The target is an Imm33 domain-containing immunity protein from Neisseriaceae: MNAFAQALSSALDRCIATNTVAKQNRPVGFLYREAPVFENDSGWRFFSGDETDEYTDDPDNFSIVSLADIAKTNPETAALLSQPEGSAWELAEDGTFQTVADWQPQD

The starting binder is a 126-residue nanobody: EVQLLESGGGLVQPGGSLRLSCAASGFLLILSPMSWVRQAPGKGPEWVSGIRSIRGKTYYADSVQGRFTISRDNSKNTLYLQMNSLRAEDTAVYYCARLRPGAFDDPNGGLDYDSRGQGTLVTVSS

Folding the sequences together gives this model.
Amino acid sequence: MNAFAQALSSALDRCIATNTVAKQNRPVGFLYREAPVFENDSGWRFFSGDETDEYTDDPDNFSIVSLADIAKTNPETAALLSQPEGSAWELAEDGTFQTVADWQPQD
Amino acid sequence: EVQLLESGGGLVQPGGSLRLSCAASGFLLILSPMSWVRQAPGKGPEWVSGIRSIRGKTYYADSVQGRFTISRDNSKNTLYLQMNSLRAEDTAVYYCARLRPGAFDDPNGGLDYDSRGQGTLVTVSS
């Protein structure tokens, strides 16, 4: 982990991740950033990308975790974490994250 | 404990607009599927609109499609219903409701809630 990612991650920044990422250690396949909704929330939301809508409707399938922990286990996401609210990215087959055009979270 | 508090109802002429709000506390709105349900005098509850958790895909009853818009502001923990082109048949008490997981994958799930507010009255009079 580089020093920039460590410093950013230790600065009280939290995020929401599905438990496929946070507990099962599956790679991040989709991420987006929205306005913070709790104290120390970065606004980042992480998914493995294959979750069903029913899975994501259950609050028990999410964890609030440190942004540093996600960046440590998914280092290719670290460069994206400075991107602004409204940003969305998905993992392509070549291992790079691509922007998701016209993606909007609900308000 | 979970609380939902609706507001924004009132008297409006046909063709008018209202925006309902639902302030949530005791849970994170972003993590729960939510809906608006209405009940006209002497009738059973009718599902109006719903929004999935986190990514927020929206759904509408045929009777309101194109006129109503569900939305939320996750940073304020507040759900909204924008109601345009109101008709007399839209007169009802409107409730916001927190749905059980799986509600959007069940045809009758839009009324399968574990919490709702006390409601806000919308009267459309001509």

The site combines an acidic stretch (target D53, E54, D57 and D58), a largely hydrophobic strand surface (target I16, F30, Y32, F47 and F62, with R45 alongside), and loops bearing target E34, V37, P59, W103 and Q106. Numbering is sequential along each chain, not by an antibody scheme. Every structure and reported effect comes from computational modelling, not measurement. Each design mutates the incumbent, the best design so far.

## Design 1: P33D and I51L

Swapped into the starting binder, P33D and I51L greatly impair predicted binding. Originally, CDR1 P33 rests against target D57 and CDR2 I51 against target Q106. The variant cannot be placed reliably. An aspartate beside target D57 may be repelled, but neither mutation is tested alone. Both are discarded.

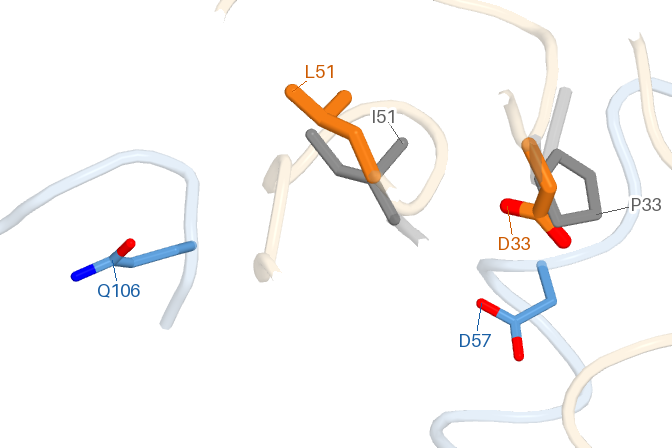
P33D and I51L near target D57 and Q106, with old side chains gray, new ones orange and target residues blue. Each close-up shows one of several predicted models, with close polar atoms joined by dashes; the text follows the consensus of the predictions, so the two can differ.

## Design 2: I30V and P33F

Together, I30V and P33F are predicted to be strongly affinity-reducing. CDR1 I30 only grazes target E34, V37 and R45 beforehand, and no dependable complex emerges afterward. Phenylalanine may be too bulky for proline's place against target D57, or may alter the loop's shape. The starting binder stays.

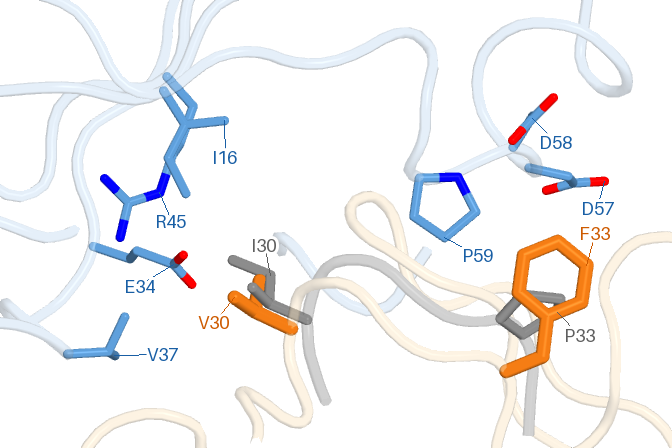
I30V and P33F with target E34, V37, R45 and D57.

## Design 3: D105E

Predicted binding with D105E improves, making this the incumbent. In CDR3, both side chains lie against target E54 despite sharing its charge, and glutamate also approaches target D57. Binder T58 loses its contact with target Q106. These contacts do not explain the gain.

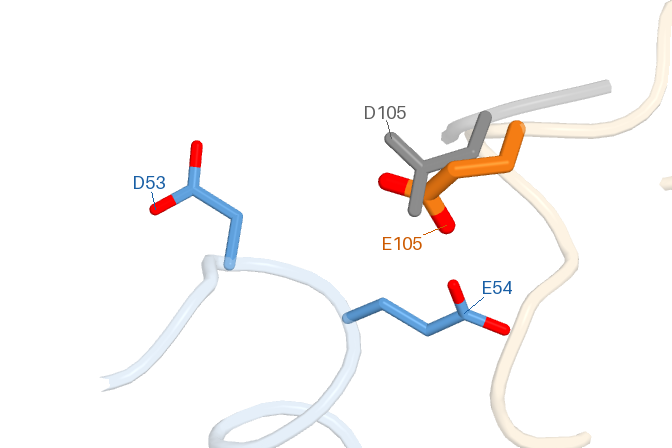
D105E beside target D53 and E54.

## Design 4: I30N and S53Y

Should the binder carry I30N and S53Y, its affinity is expected to fall sharply. In the incumbent, I30 makes only light contacts, while CDR2 S53 hydrogen-bonds to the backbone of target T56 and, through its own backbone, to target D57. Tyrosine might crowd this close approach, but the variant's placement is uncertain and either mutation could be responsible. Neither is kept.

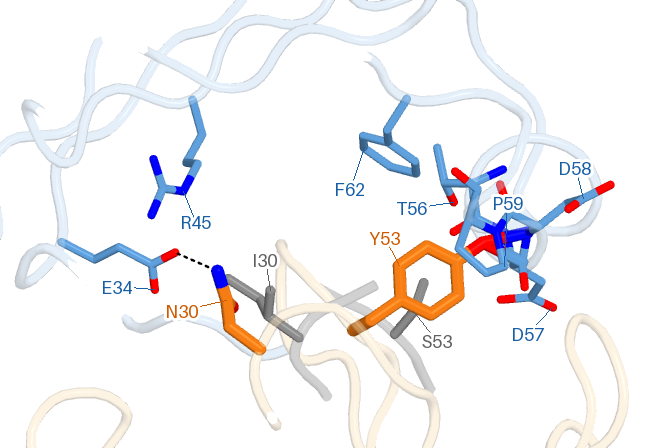
I30N and S53Y with target E34, R45, T56 and D57.

## Design 5: K57R

Introduced into the incumbent, K57R leaves predicted binding about the same. The CDR2 lysine brushes target D53, Q106 and D107, whereas arginine forms a salt bridge with target D53. The cost of shedding water may offset that attraction. Lysine stays.

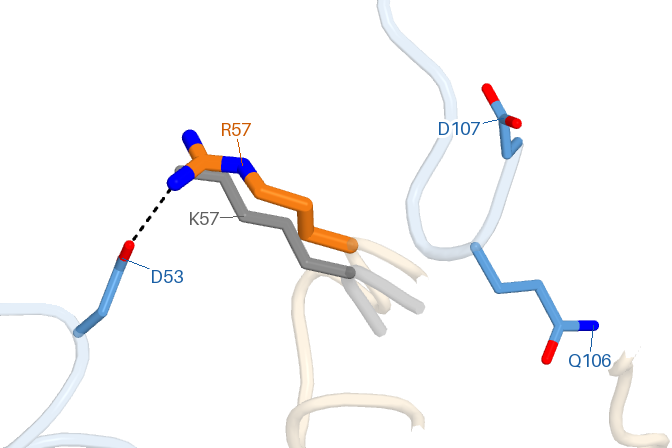
K57R near target D53, Q106 and D107.

## Design 6: I30V

I30V alone is modelled as roughly affinity-neutral and is not adopted. The shorter valine keeps faint contacts with target E34 and V37 and loses those with target I16 and R45. This tolerance points toward P33F as the problem in design 2, although the background now includes D105E.

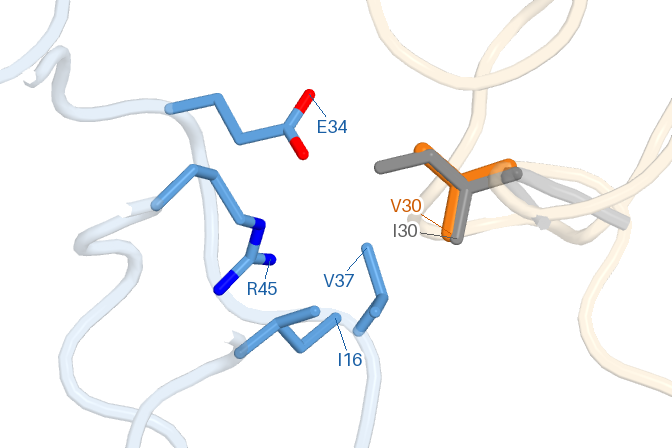
I30V among target I16, E34, V37 and R45.

## Design 7: I30R and R55M

Computed binding with I30R and R55M worsens greatly, and both are dropped. In the incumbent, CDR2 R55 lies against target W103 and shares a backbone hydrogen bond with target Q106. The pair removes that arginine and adds one near target R45, but without a trustworthy complex or separate tests here, their effects remain entangled.

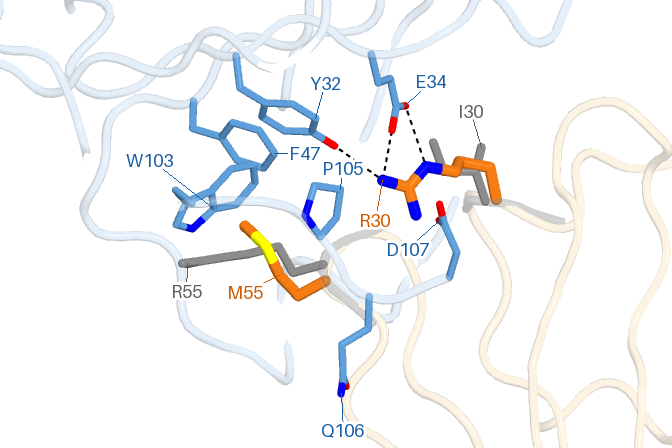
I30R and R55M with target E34, F47, W103 and Q106.

## Design 8: G56F

If the binder carries G56F, its predicted affinity holds about steady. Phenylalanine turns the CDR2 glycine's marginal contact with target P105 and Q106 into packing, and binder K57 settles against target D53. Contact so near the target's chain end may be worth little if that segment is mobile. Glycine stays.

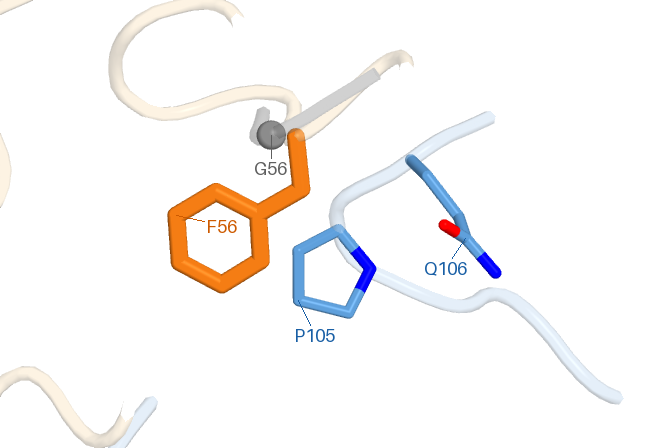
G56F beside target P105 and Q106.

## Design 9: S32Y and S53A

Swapped into the incumbent, S32Y and S53A boost predicted binding, and both carry forward. The new CDR1 tyrosine packs against target P59, which serine scarcely reaches. Binder A53 gives up the hydrogen bond to target T56 but keeps its backbone bond to target D57. Binder I54 and R55 also gain packing against target Y32 and F30, respectively. Aromatic rings pair well with proline, which may explain the gain, but neither mutation is isolated.

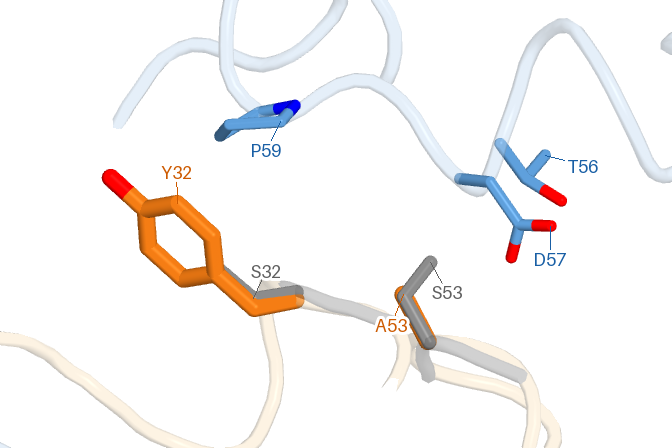
S32Y and S53A with target T56, D57 and P59.

## Design 10: I30D

I30D is predicted to be affinity-reducing and is rejected. In place of isoleucine's light contacts, aspartate forms a salt bridge with target R45 but sits close to target E34. Repulsion and the cost of desolvating a charge plausibly outweigh the bridge.

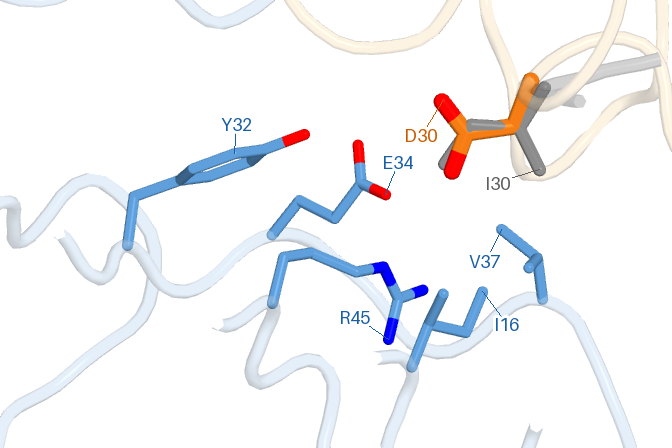
I30D among target I16, E34, V37 and R45.

## Design 11: R55W and P101Y

Modelled binding with R55W and P101Y worsens greatly. Tryptophan keeps arginine's contact with target F30 and adds target F47, T56 and W103, plus a backbone hydrogen bond to target Q106. In CDR3, tyrosine keeps proline's contact with target D58 and adds target E54. Binder I54 loses its packing against target Y32. The added bulk may distort the fit, but the contacts do not explain so large a loss. Neither mutation is kept.

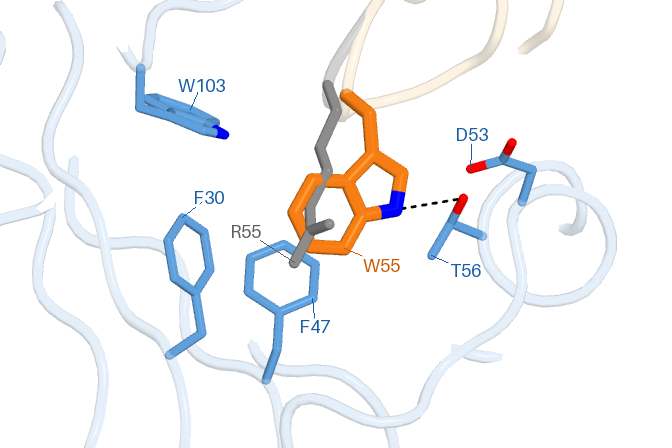
R55W with target F30, F47, T56 and W103.

## Design 12: L31D

Should the binder carry L31D, its affinity is expected to drop steeply. CDR1 L31 nestles against target I16 and F62, and the aspartate variant has no reliable binding arrangement. A charge probably cannot replace leucine against these hydrophobic residues, so leucine stays.

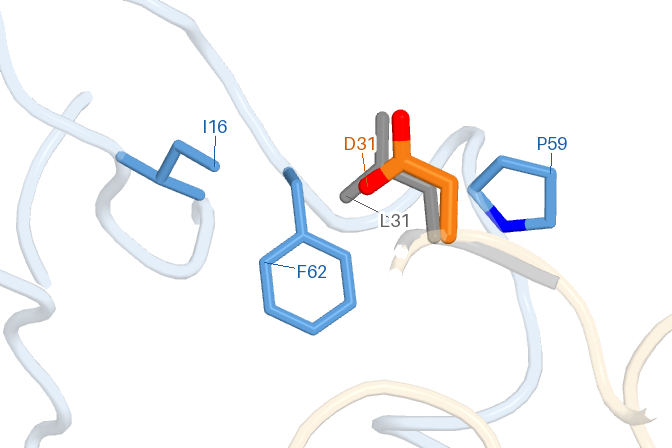
L31D, laid onto the earlier design's pose, with target I16, P59 and F62.

## Design 13: P33Q and A53S

Placed in the incumbent, P33Q and A53S severely impair predicted binding and are discarded. Both positions contact target D57 beforehand, and the variant's contacts are uncertain. Since earlier incumbents accommodate serine at binder position 53, losing the proline is the likelier cause.

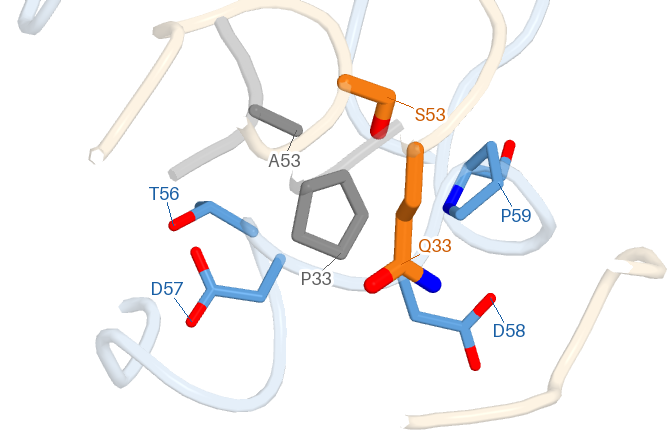
P33Q and A53S with target T56, D57, D58 and P59.

## Design 14: I30Y

I30Y is computed to be affinity-reducing. Unlike isoleucine, tyrosine hydrogen-bonds to target E34 and R45 and packs against target E34 and V37. Binder R55 and N74 gain contacts too. However, binder L31 loses target F62, and binder I54 loses target Y32 and F47. The trade seems to sacrifice more valuable hydrophobic packing, and isoleucine stays.

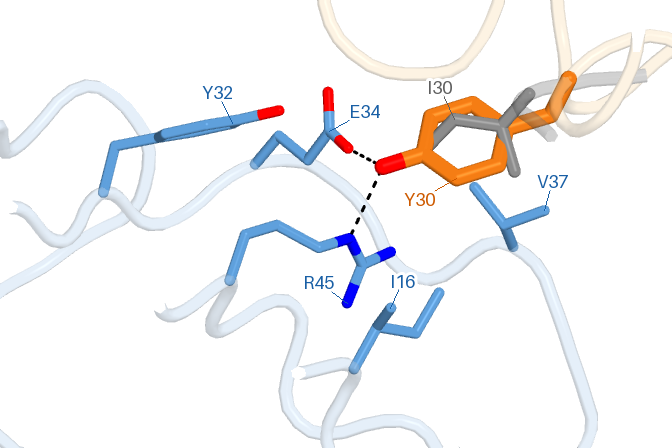
I30Y among target Y32, E34, V37 and R45.

## Design 15: I54M

Predicted binding with I54M improves, giving a new incumbent. Both CDR2 side chains contact target F47 and F62, but methionine exchanges target Y32 for target I16 and R45. Its longer, unbranched chain probably fits this strand surface better.

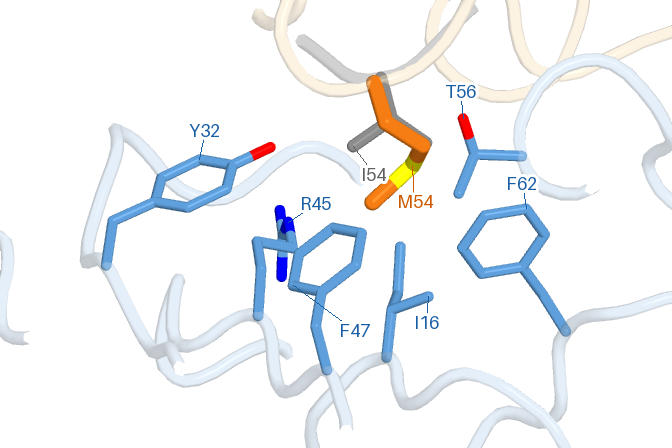
I54M with target I16, Y32, R45, F47 and F62.

## Design 16: F104R

If the binder carries F104R, its predicted affinity falls. CDR3 F104 only skims target D57, and arginine finds no lasting partner despite the nearby acids. Binder E105 also loses contact with target E54, suggesting that phenylalanine helps position the loop. The mutation is dropped.

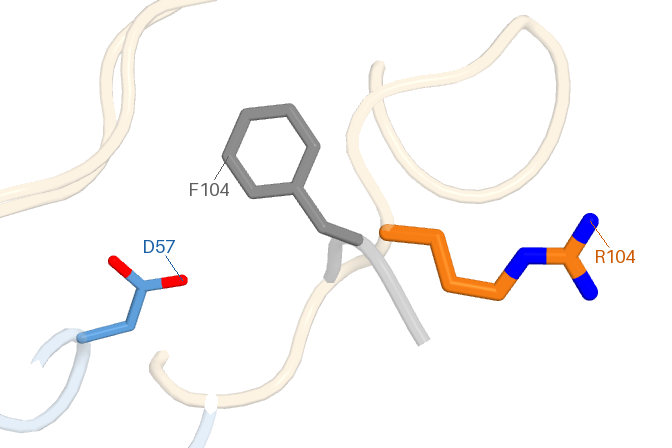
F104R near target D57.

## Design 17: I30R

Swapped into the incumbent, I30R impairs predicted binding and is rejected. Isoleucine's glancing contacts give way to packing and a salt bridge with target E34, but arginine also approaches target R45. This mirrors I30D: either charge appears to meet both a partner and a repelling neighbor.

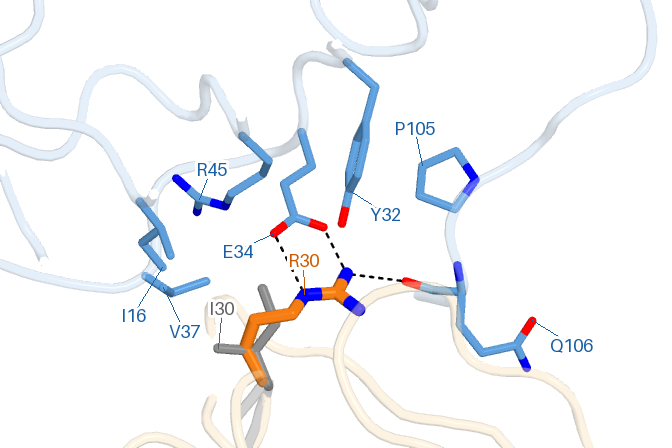
I30R among target I16, E34, V37 and R45.

## Design 18: Y59T

Y59T is modelled as about affinity-neutral. Neither side chain at this CDR2 position contacts the target consistently, which probably explains the tolerance, although binder A53 gains packing against target D57. The incumbent stands.

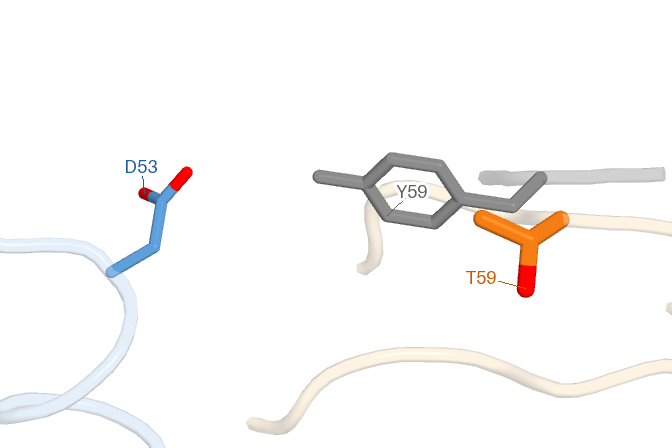
Y59T with target D53.

## The final design and what the target favors

Design 15 is the best overall, carrying S32Y, S53A, I54M and D105E. Its predicted binding is far better than the starting binder's, and its interface is modelled with confidence.

Its sequence is: EVQLLESGGGLVQPGGSLRLSCAASGFLLILYPMSWVRQAPGKGPEWVSGIRAMRGKTYYADSVQGRFTISRDNSKNTLYLQMNSLRAEDTAVYYCARLRPGAFEDPNGGLDYDSRGQGTLVTVSS

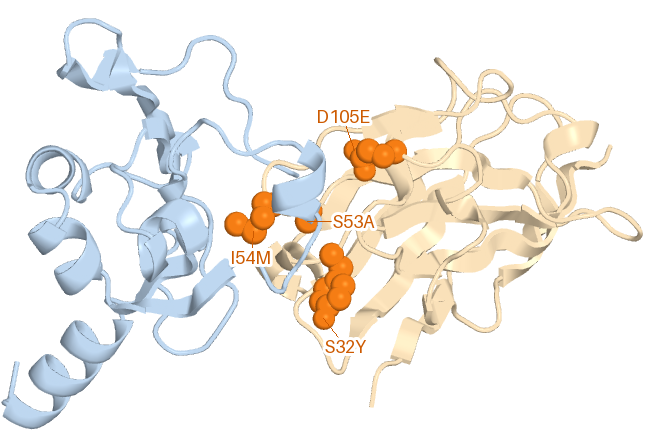
The final complex, with the target pale blue, the binder pale orange and side chains that differ from the start as orange spheres.

The predictions favor hydrophobic side chains against the target's strands: leucine at binder position 31 against target I16, P59 and F62, and methionine at 54 against target I16, R45, F47 and F62. Binder R55 lies alongside, on target F30 and Y32.

Around the acidic stretch, they favor binder Y32 against target P59, paired with a small A53 whose backbone bonds to target D57. Binder P33 is worth preserving, since every design replacing it fares far worse, though always with a second mutation. Binder R52, never varied, supplies salt bridges to target D53 and D57. In CDR3, phenylalanine is preferred to arginine at 104, and glutamate to aspartate at 105.

Binder position 30 does best with isoleucine or valine. The predictions argue against either charge or tyrosine there, aspartate at 31, and the bulky R55W and P101Y pair. Extra contacts from binder positions 56 and 57 bring no clear predicted benefit, and new polar contacts appear not to be worth disturbing the packing at 31 and 54.